The target was a DUF1858 domain-containing protein from Bacillota, possibly one domain of a longer chain. The site was a mostly helical surface with short stretches of loop, mixing hydrophobic, polar and charged side chains.

Target sequence: MSEKIIDIKDSVYQICSSYPEIMNILSDMGFTDITKPGMLNTVGRFMTLDKGARLKKLNLDELIDKLNNHGFQIIRR

The binder was an antibody Fv, which started as: VH: QVQLQQSGPELVRPGVSVKISCKGSGHTFTISLSHWVRQSHVKSLEWIGVIFLQDGGTNYNQRFKGKATMTVDKSSSTAYLELARLTSEDSAIYYCSREEVSDDNFIDYWGQGTTLTVSS VL: DIMLTQSPLSLPVSLGDQASISCRSSQGLLFFNGDTLLEWYLQKPGQSPKLLIYKASNRYSGVPDRFSGSGSGTDFILKISRVEAEDLGVYYCFQDYDIPYTFGGGTKLEIK

Folding the sequences together gives this model.
């Protein structure tokens, strides 16, 4: 079984293009603006999980834990 | 009608740099992106790049890397395009355009253009 | 780079005519979220471009309903059901599917 790996420094665009199922997960976690039509391909190219968490005042560690629970391994560089 | 205000026309010699400004309305948006586009005498529109007003993040057309530098002043809602080592091939009208989202609103609007003439 | 090829390059019309403008992309523009990332702009003489259609078929705010966009995959069409004088100018398609974003070469809508 291949592991689903996300670099914490990857853009939301890269993450969602690699794993489209993440769009709903991120939207449920509060990344609602970035997942609106047309925003993922523009803003999502600049947005990372840590930047998005700061802008939305979300806990980054909770976000990582939720992604882990959905089968994603988050690596930090 | 709301329109981005760009700095005035430039007539410069080859080899110098120029910095073009693009000032928005000053409204606060959750998302604000400034694109830079040039239109040359062959009537071809070329996308130069985009800058995220909120954090200064950029994506450049590879063709313009080393030529163009985009920056922002978030407090004044102003985007800048600096063009380096100008040649006659850089003579064009330079447009900024802005994509902005506030609540459920989506707004797309353009500046009037800045004519750059590089004399040989 | 994604190439957008427009046809015709020039489209002479009489006022009241229907007009159709084609844009062909060198690759598909369907994004994984279901959006088709193709836009249409009109540039009137001496003016900056103005957005008409986004995501292939959605009219931007304030655009008359005589403008319609359609297409999927690589083939896209802009239609004007009854051309008015204010519609004259150069029409460009644009893709924001992948960097660098690119424009078509333009189609000039002009009076016969």
């Amino acid at each position: 079984m291949s592991e689903k790996i996300i670099d914490i420094k990857d853009s939301v665009y890269q993450i969602c293009s690699s794993y489209p199922e993440i769009m709903n997960i991120l939207s449920d976690m509060g990344f609602t603006d970035i997942t609106k039509p047309g925003m993922l391909n523009t803003v999502g190219r600049f947005m990372t999980l840590d930047k998005g968490a700061r802008l939305k005042k979300l806990n980054l560690d909770e976000l990582i834990d939720k992604l882990n629970n959905h089968g994603f391994q988050i690596i930090r560089r | 009608q709301v329109q981005l205000q760009q700095s005035g026309p430039e007539l410069v010699r080859p080899g110098v740099s120029v910095k073009i400004s693009c000032k928005g309305s000053g409204h606060t948006f959750t998302i604000s992106l400034s694109h830079w586009v040039r239109q040359s005498h062959v009537k071809s529109l070329e996308w130069i790049g985009v800058i995220f007003l909120q954090d200064g993040g950029t994506n450049y057309n590879q063709r313009f890397k080393g030529k163009a530098t985009m920056t922002v002043d978030k407090s004044s809602s102003t985007a800048y395009l600096e063009l380096a080592r100008l040649t006659s091939e850089d003579s064009a009208i330079y447009y900024c355009s802005r994509e902005e989202v506030s609540d459920d609103n989506f707004i797309d609007y353009w500046g009037q253009g800045t004519t750059l003439t590089v004399s040989s | 780079d994604i190439m957008l090829t427009q046809s015709p390059l020039s489209l002479p019309v009489s006022l009241g005519d229907q007009a159709s403008i084609s844009c062909r992309s060198s690759q598909g523009l369907l994004f994984f979220n279901g959006d088709t990332l193709l836009e249409w702009y009109l540039q009137k003489p001496g003016q900056s471009p103005k957005l008409l259609i986004y995501k292939a078929s959605n009219r931007y705010s304030g655009v008359p309903d005589r403008f319609s966009g359609s297409g999927s995959g690589t083939d896209f069409i802009l239609k004007i059901s009854r051309v008015e004088a204010e519609d004259l100018g150069v029409y460009y398609c644009f893709q924001d599917y992948d960097i660098p974003y690119t424009f078509g070469g333009g189609t000039k809508l002009e009076i016969k």

All structures and binding effects described here were predicted, and none was measured. Binder residues carry H: or L: for the heavy or light chain and are numbered sequentially along each chain; residues without a prefix belong to the target. Each design was built on and compared with the parent sequence, meaning the best one so far.

H:F52→N, applied to the starting Fv, yielded a far looser predicted binder. The phenylalanine, in CDR-H2, had rested against V43, F46 and M47. With asparagine the complex could not be modelled reliably, so there were no new contacts to inspect, but a small polar amide was probably a poor substitute for a ring on that hydrophobic patch.

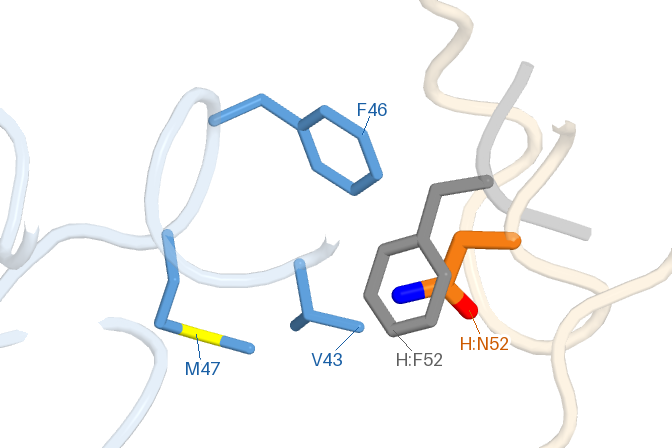
H:F52→N, with the old side chain in gray, the new one in orange, and target residues V43, F46 and M47 in blue. The close-ups each come from a single predicted structure, whose polar contacts are dashed; the text goes by what most predictions agree on, which may be fewer bonds.

Binding was evaluated for H:T30→K, H:D55→E and L:F32→Q together, which were predicted to hurt it badly. H:T30 had only grazed D33, whereas H:D55 had formed a salt bridge with K51 and L:F32 had lain against C16, S17 and L40. Again no trustworthy binding arrangement emerged. Losing the ring was a plausible cause, although the mutations could not be separated.

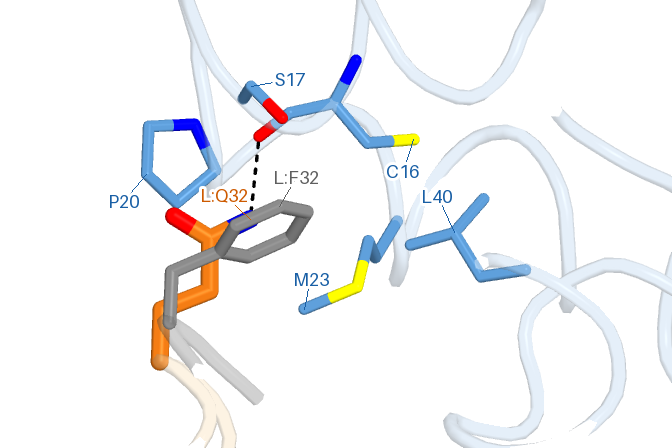
L:F32→Q beside C16, S17, P20, M23 and L40.

All told, the variant with L:D96→L and L:Y97→V bound more strongly in the prediction, and it became the parent sequence. These CDR-L3 positions kept their contacts: a backbone hydrogen bond to N41 from the first, and a light touch on N41 and R45 from the second. Elsewhere, L:F32 gained Y13. Removing a carboxylate from the interface may have lowered the cost of shedding water, but neither mutation was tried alone.

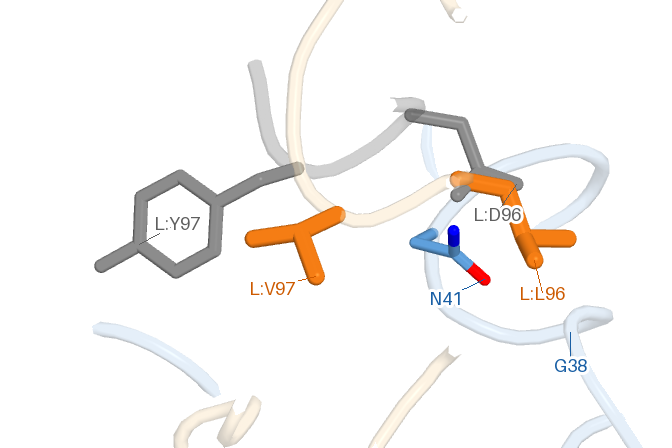
L:D96→L and L:Y97→V near G38 and N41.

What L:F32→Y did to predicted binding was reduce it. The CDR-L1 ring still met C16, S17 and L40, but exchanged its packing against Y13 for hydrogen bonds to the Y13 and S17 backbones and the S17 side chain. H:D103 also gained a backbone hydrogen bond to K36. Presumably the new bonds did not repay the cost of desolvating and accommodating a hydroxyl.

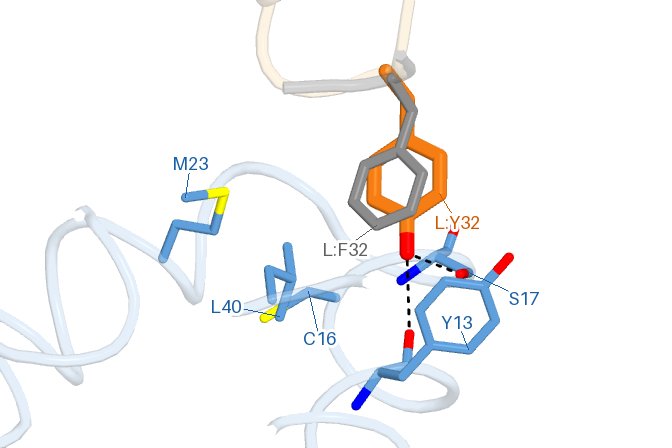
L:F32→Y among Y13, C16, S17, M23 and L40.

With H:E99→L, L:V97→A and L:Y101→F, the Fv was expected to bind about as tightly as before, and the parent sequence stayed. H:L99 lost the glutamate's contact with M39, while L:A97 remained marginal. L:F101 kept T42 but, lacking a hydroxyl, lost the hydrogen bond to the N41 backbone. New packing elsewhere, on M39 and P37, may have offset the losses.

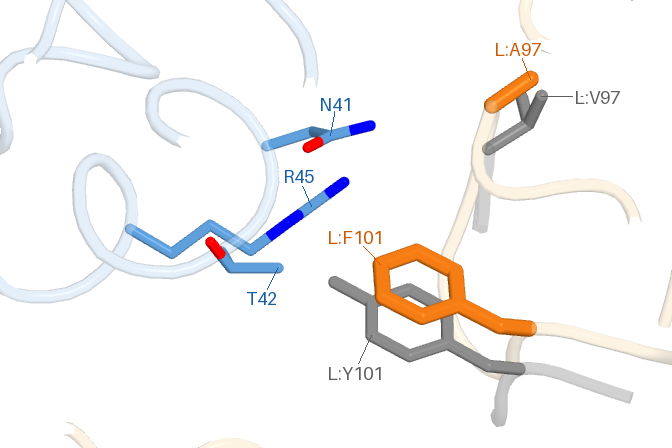
L:Y101→F and L:V97→A with N41, T42 and R45.

H:N105→G, applied alone in CDR-H3, yielded a looser predicted binder. The asparagine had made no lasting contact with the target, and the glycine merely brushed K36, so the contacts did not explain the loss. A more flexible loop was one possibility.

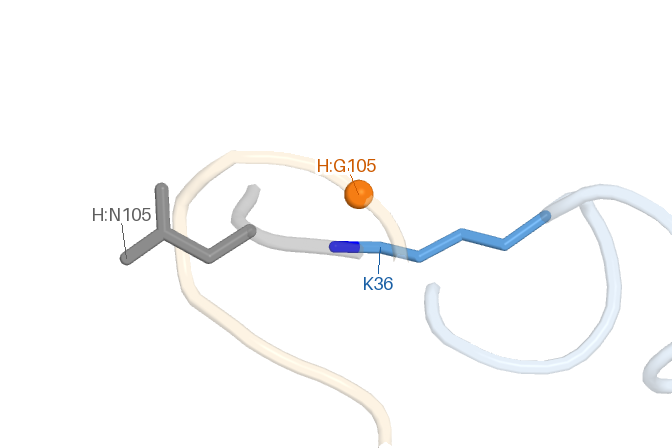
H:N105→G near K36.

Binding was next computed for H:G57→L, which hurt it. This CDR-H2 glycine had scarcely reached F46, whereas leucine sat directly against it. At the same time H:V50 left F46 for T42, suggesting that the added bulk displaced existing packing instead of supplementing it.

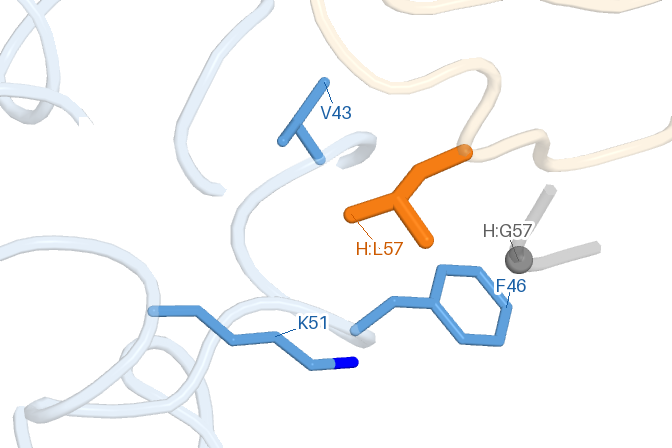
H:G57→L with V43, F46 and K51.

Taken together, H:Q54→E, H:E99→K and H:N105→G gave stronger predicted binding, and all three were carried forward. H:E54 lay within slight reach of R54 as well as L55, H:K99 eased away from M39, and H:G105 skimmed K36 and P37. H:I31 traded D33 for M47 and L55, H:F52 let go of M47, and H:D103 gained a backbone hydrogen bond to K36. An acid near R54 and more hydrophobic company for H:I31 were both plausible benefits. Because the glycine alone had been unfavorable, the gain probably came from its partners or from the combination.

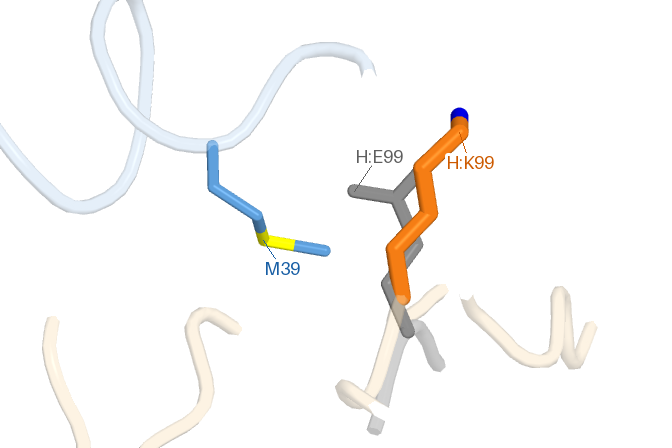
H:E99→K next to M39.

The effect of H:G57→F, H:N59→W and L:L96→Q on modelled binding was to reduce it sharply. H:F57 pressed against F46, while H:W59 met R45 in place of the asparagine's F46 contact. L:Q96 preserved the backbone bond to N41, but H:I31 lost M47 and L55. Two large rings may have crowded CDR-H2, though the polar glutamine could also have contributed.

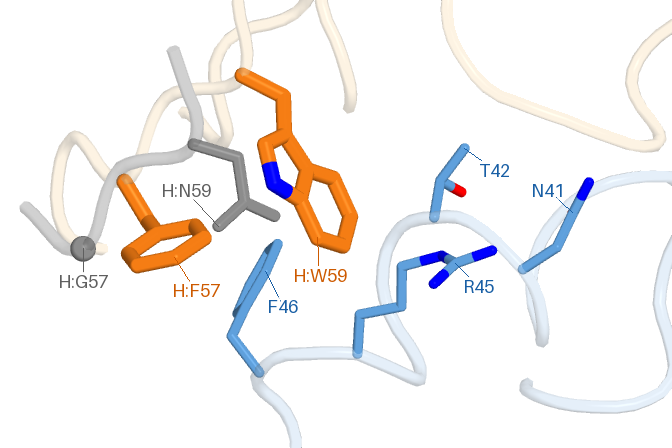
H:N59→W and H:G57→F with N41, T42, R45 and F46.

With H:G105→T and H:I107→F, the Fv was expected to bind much as the parent sequence did, and neither was kept. Neither new CDR-H3 side chain engaged the target persistently, and the old residues had offered only the glycine's glancing contacts. H:F52 picked up V43 and M47 while H:I31 gave up M47 and L55 for D33, perhaps a roughly even exchange.

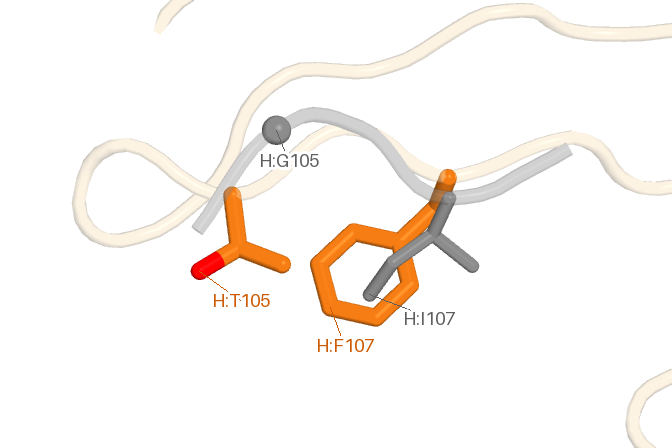
H:G105→T and H:I107→F, with the old binder superimposed on the new pose.

Introducing H:V50→I, H:G105→Q and L:L37→F yielded a looser predicted binder. H:I50 added T42 to its F46 contact, L:F37 added G38 to its N41 contact, and H:Q105 only grazed K36. However, H:L33 lost F46 and H:I31 lost M47 and L55. The larger side chains seemed to gain ground locally at the expense of the fit elsewhere.

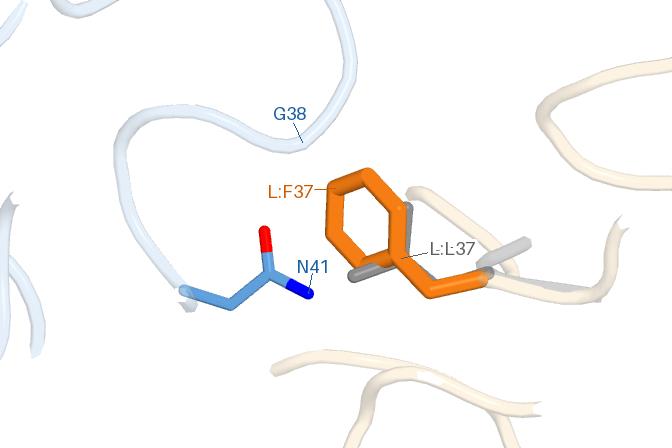
L:L37→F beside G38 and N41.

Binding was modelled for H:L33→F, L:F32→S and L:D98→Y, which hurt it greatly. H:F33 kept T42 and V43 but swapped F46 for M39, and H:V50 also lost F46. L:S32 only skimmed S17 and P20, abandoning the ring's packing against Y13, C16, S17 and L40. L:Y98 brushed N41, replacing an aspartate with no stable contact in this parent sequence. Disrupted packing on both hydrophobic patches was the likeliest explanation.

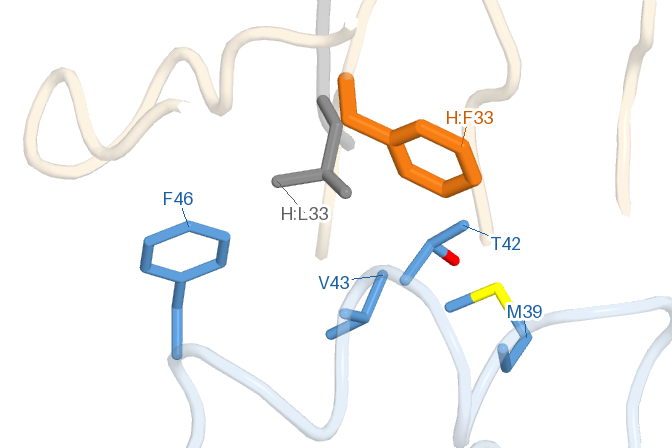
H:L33→F among M39, T42, V43 and F46.

All told, the L:F31→N variant was predicted to bind far more strongly, and it became the parent sequence. The CDR-L1 phenylalanine had leaned on Y13, L40 and N41; asparagine instead made a hydrogen bond to N41. Nearby, L:N33 gained L40 and L:L96 exchanged its backbone bond to N41 for packing against G38, while H:F52 regained M47. A compact amide apparently suited the amide of N41 and may have let the surrounding loops settle closer.

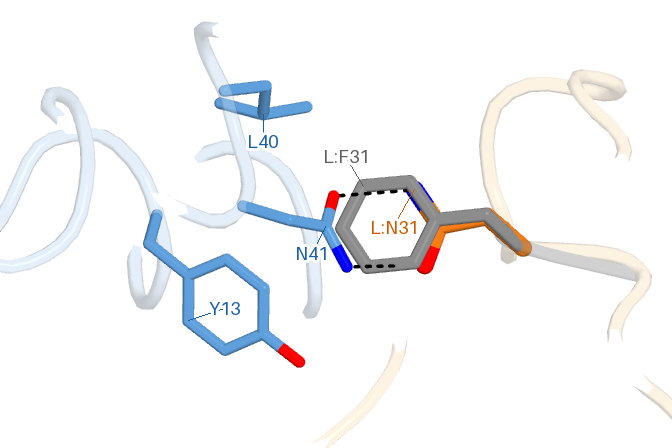
L:F31→N with Y13, L40 and N41.

What H:F29→Y and H:T58→M did to predicted binding was essentially nothing, so the parent sequence stood. The first position had no sustained target contact with either ring, and the second stayed at the fringe of F46. Gains and losses among neighboring heavy-chain contacts appeared to cancel.

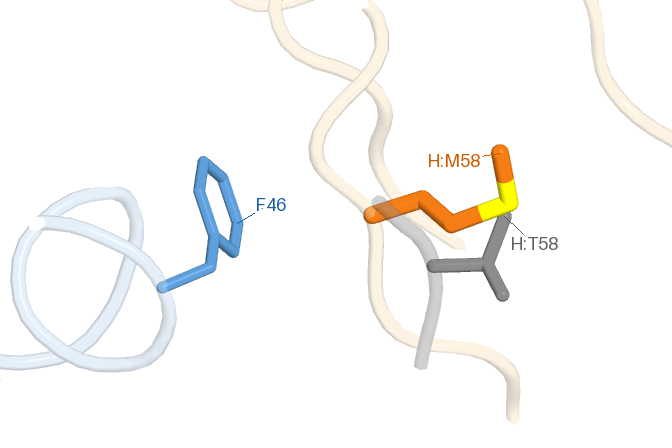
H:T58→M near F46.

With H:N59→A and L:Y101→H, the Fv was expected to bind less tightly. Alanine hardly reached F46, which the asparagine had packed against. Histidine made only faint contact with N41 and T42, losing the tyrosine's hydrogen bond and packing, and the salt bridge from L:D98 to R45 also disappeared. Both replacements were probably too short to do the same work.

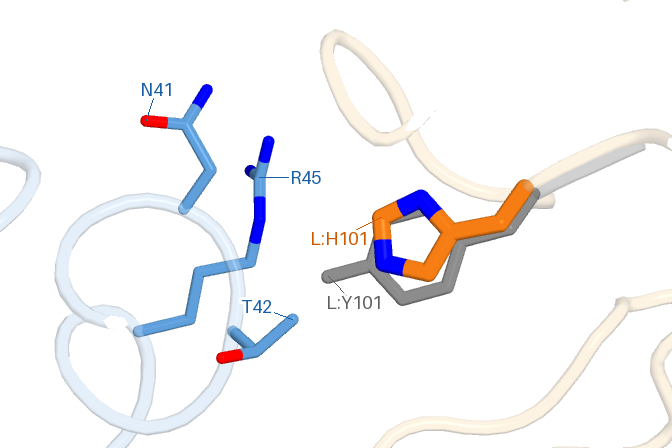
L:Y101→H with N41, T42 and R45.

H:G57→V and L:L96→V, applied together, yielded a far looser predicted binder. H:V57 grazed K51 where glycine had grazed F46. L:V96 lost the leucine's packing against G38 and only brushed N41, while L:N33 lost L40. Branching close to the backbone may have fitted poorly in either loop, and a new backbone hydrogen bond from H:S102 to K36 evidently did not compensate.

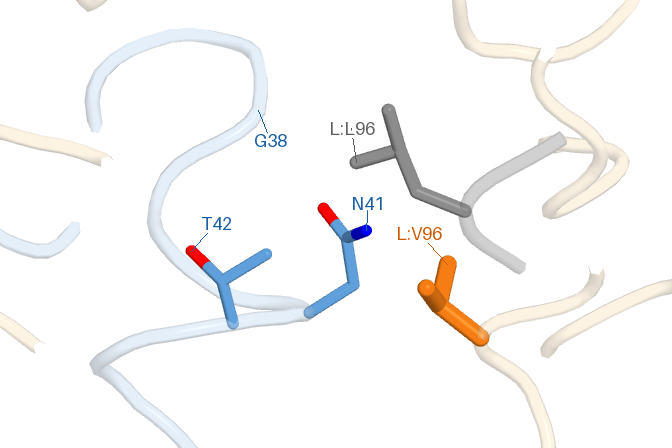
L:L96→V beside G38, N41 and T42.

Binding was evaluated for H:L33→N, which was predicted to hurt it severely. The CDR-H1 leucine had spanned T42, V43 and F46. Asparagine kept V43 and formed a hydrogen bond to T42, but both it and H:V50 lost F46. A polar bond was apparently no replacement for nonpolar packing against that ring.

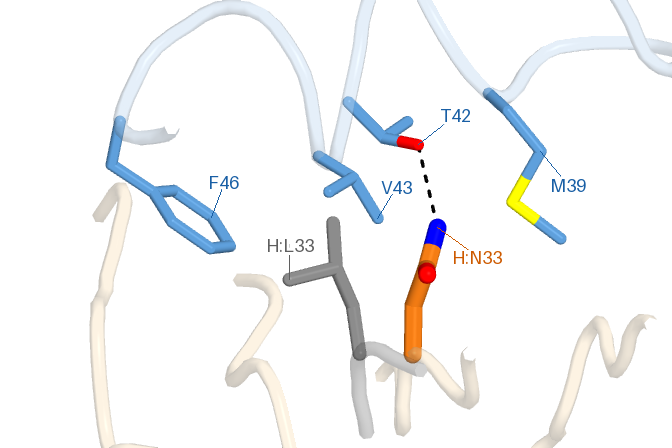
H:L33→N among M39, T42, V43 and F46.

Overall, the variant with H:F52→I, H:D103→N and L:K55→I bound far more weakly in the prediction. H:I52 met V43 and F46 where the ring had covered F46 and M47. H:N103 lost a slight contact with K36, and L:I55 kept the lysine's contact with P37. H:T30 gained a hydrogen bond to D33, but H:I31 lost M47 and H:L33 lost F46. Removing the ring was a reasonable suspect, given H:F52→N, although two charges were removed with it.

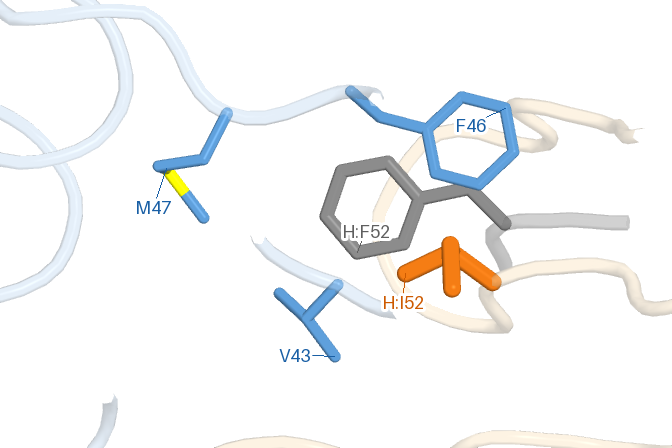
H:F52→I with V43, F46 and M47.

The best design was therefore the one that introduced L:F31→N, also carrying H:Q54→E, H:E99→K, H:N105→G, L:D96→L and L:Y97→V. It was predicted to bind far better than the starting Fv, with a confidently modelled interface.

Its sequence was: VH: QVQLQQSGPELVRPGVSVKISCKGSGHTFTISLSHWVRQSHVKSLEWIGVIFLEDGGTNYNQRFKGKATMTVDKSSSTAYLELARLTSEDSAIYYCSRKEVSDDGFIDYWGQGTTLTVSS VL: DIMLTQSPLSLPVSLGDQASISCRSSQGLLNFNGDTLLEWYLQKPGQSPKLLIYKASNRYSGVPDRFSGSGSGTDFILKISRVEAEDLGVYYCFQLVDIPYTFGGGTKLEIK

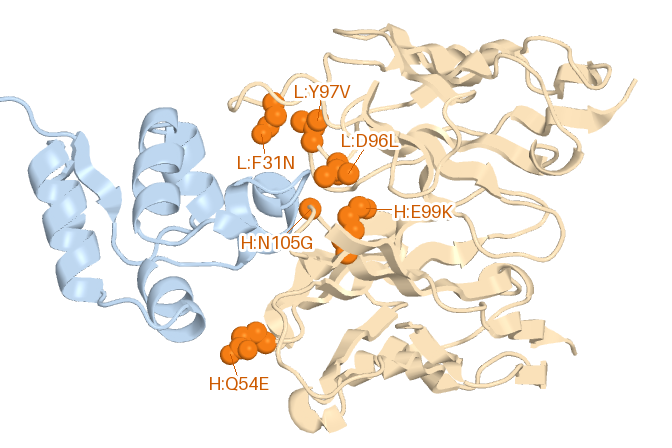
The whole final complex, with the target in pale blue, the binder in pale orange, and side chains that differ from the start as orange spheres.

The predictions favored a binder that covered two hydrophobic patches and met N41 with hydrogen bonds. Around V43, F46, M47 and L55, they favored an aromatic H:F52 supported by aliphatic H:I31, H:L33 and H:V50, with H:N59 alongside and H:G57 left small. On Y13, C16, S17 and L40, they preferred the plain phenyl ring of L:F32, even over tyrosine.

At N41, the clearest single gain came from the small amide of L:N31, accompanied in the best design by hydrogen bonds from L:Y101 and the L:V97 backbone, with L:L96 against G38. Acidic H:D55 and L:D98 paired with K51 and R45, although their individual worth was never isolated. The things to avoid, by these predictions, were polar replacements on the hydrophobic patches, extra bulk that disturbed packing around F46, and shortening side chains that already fitted. New hydrogen bonds looked worthwhile where the partner was polar and the neighboring packing survived.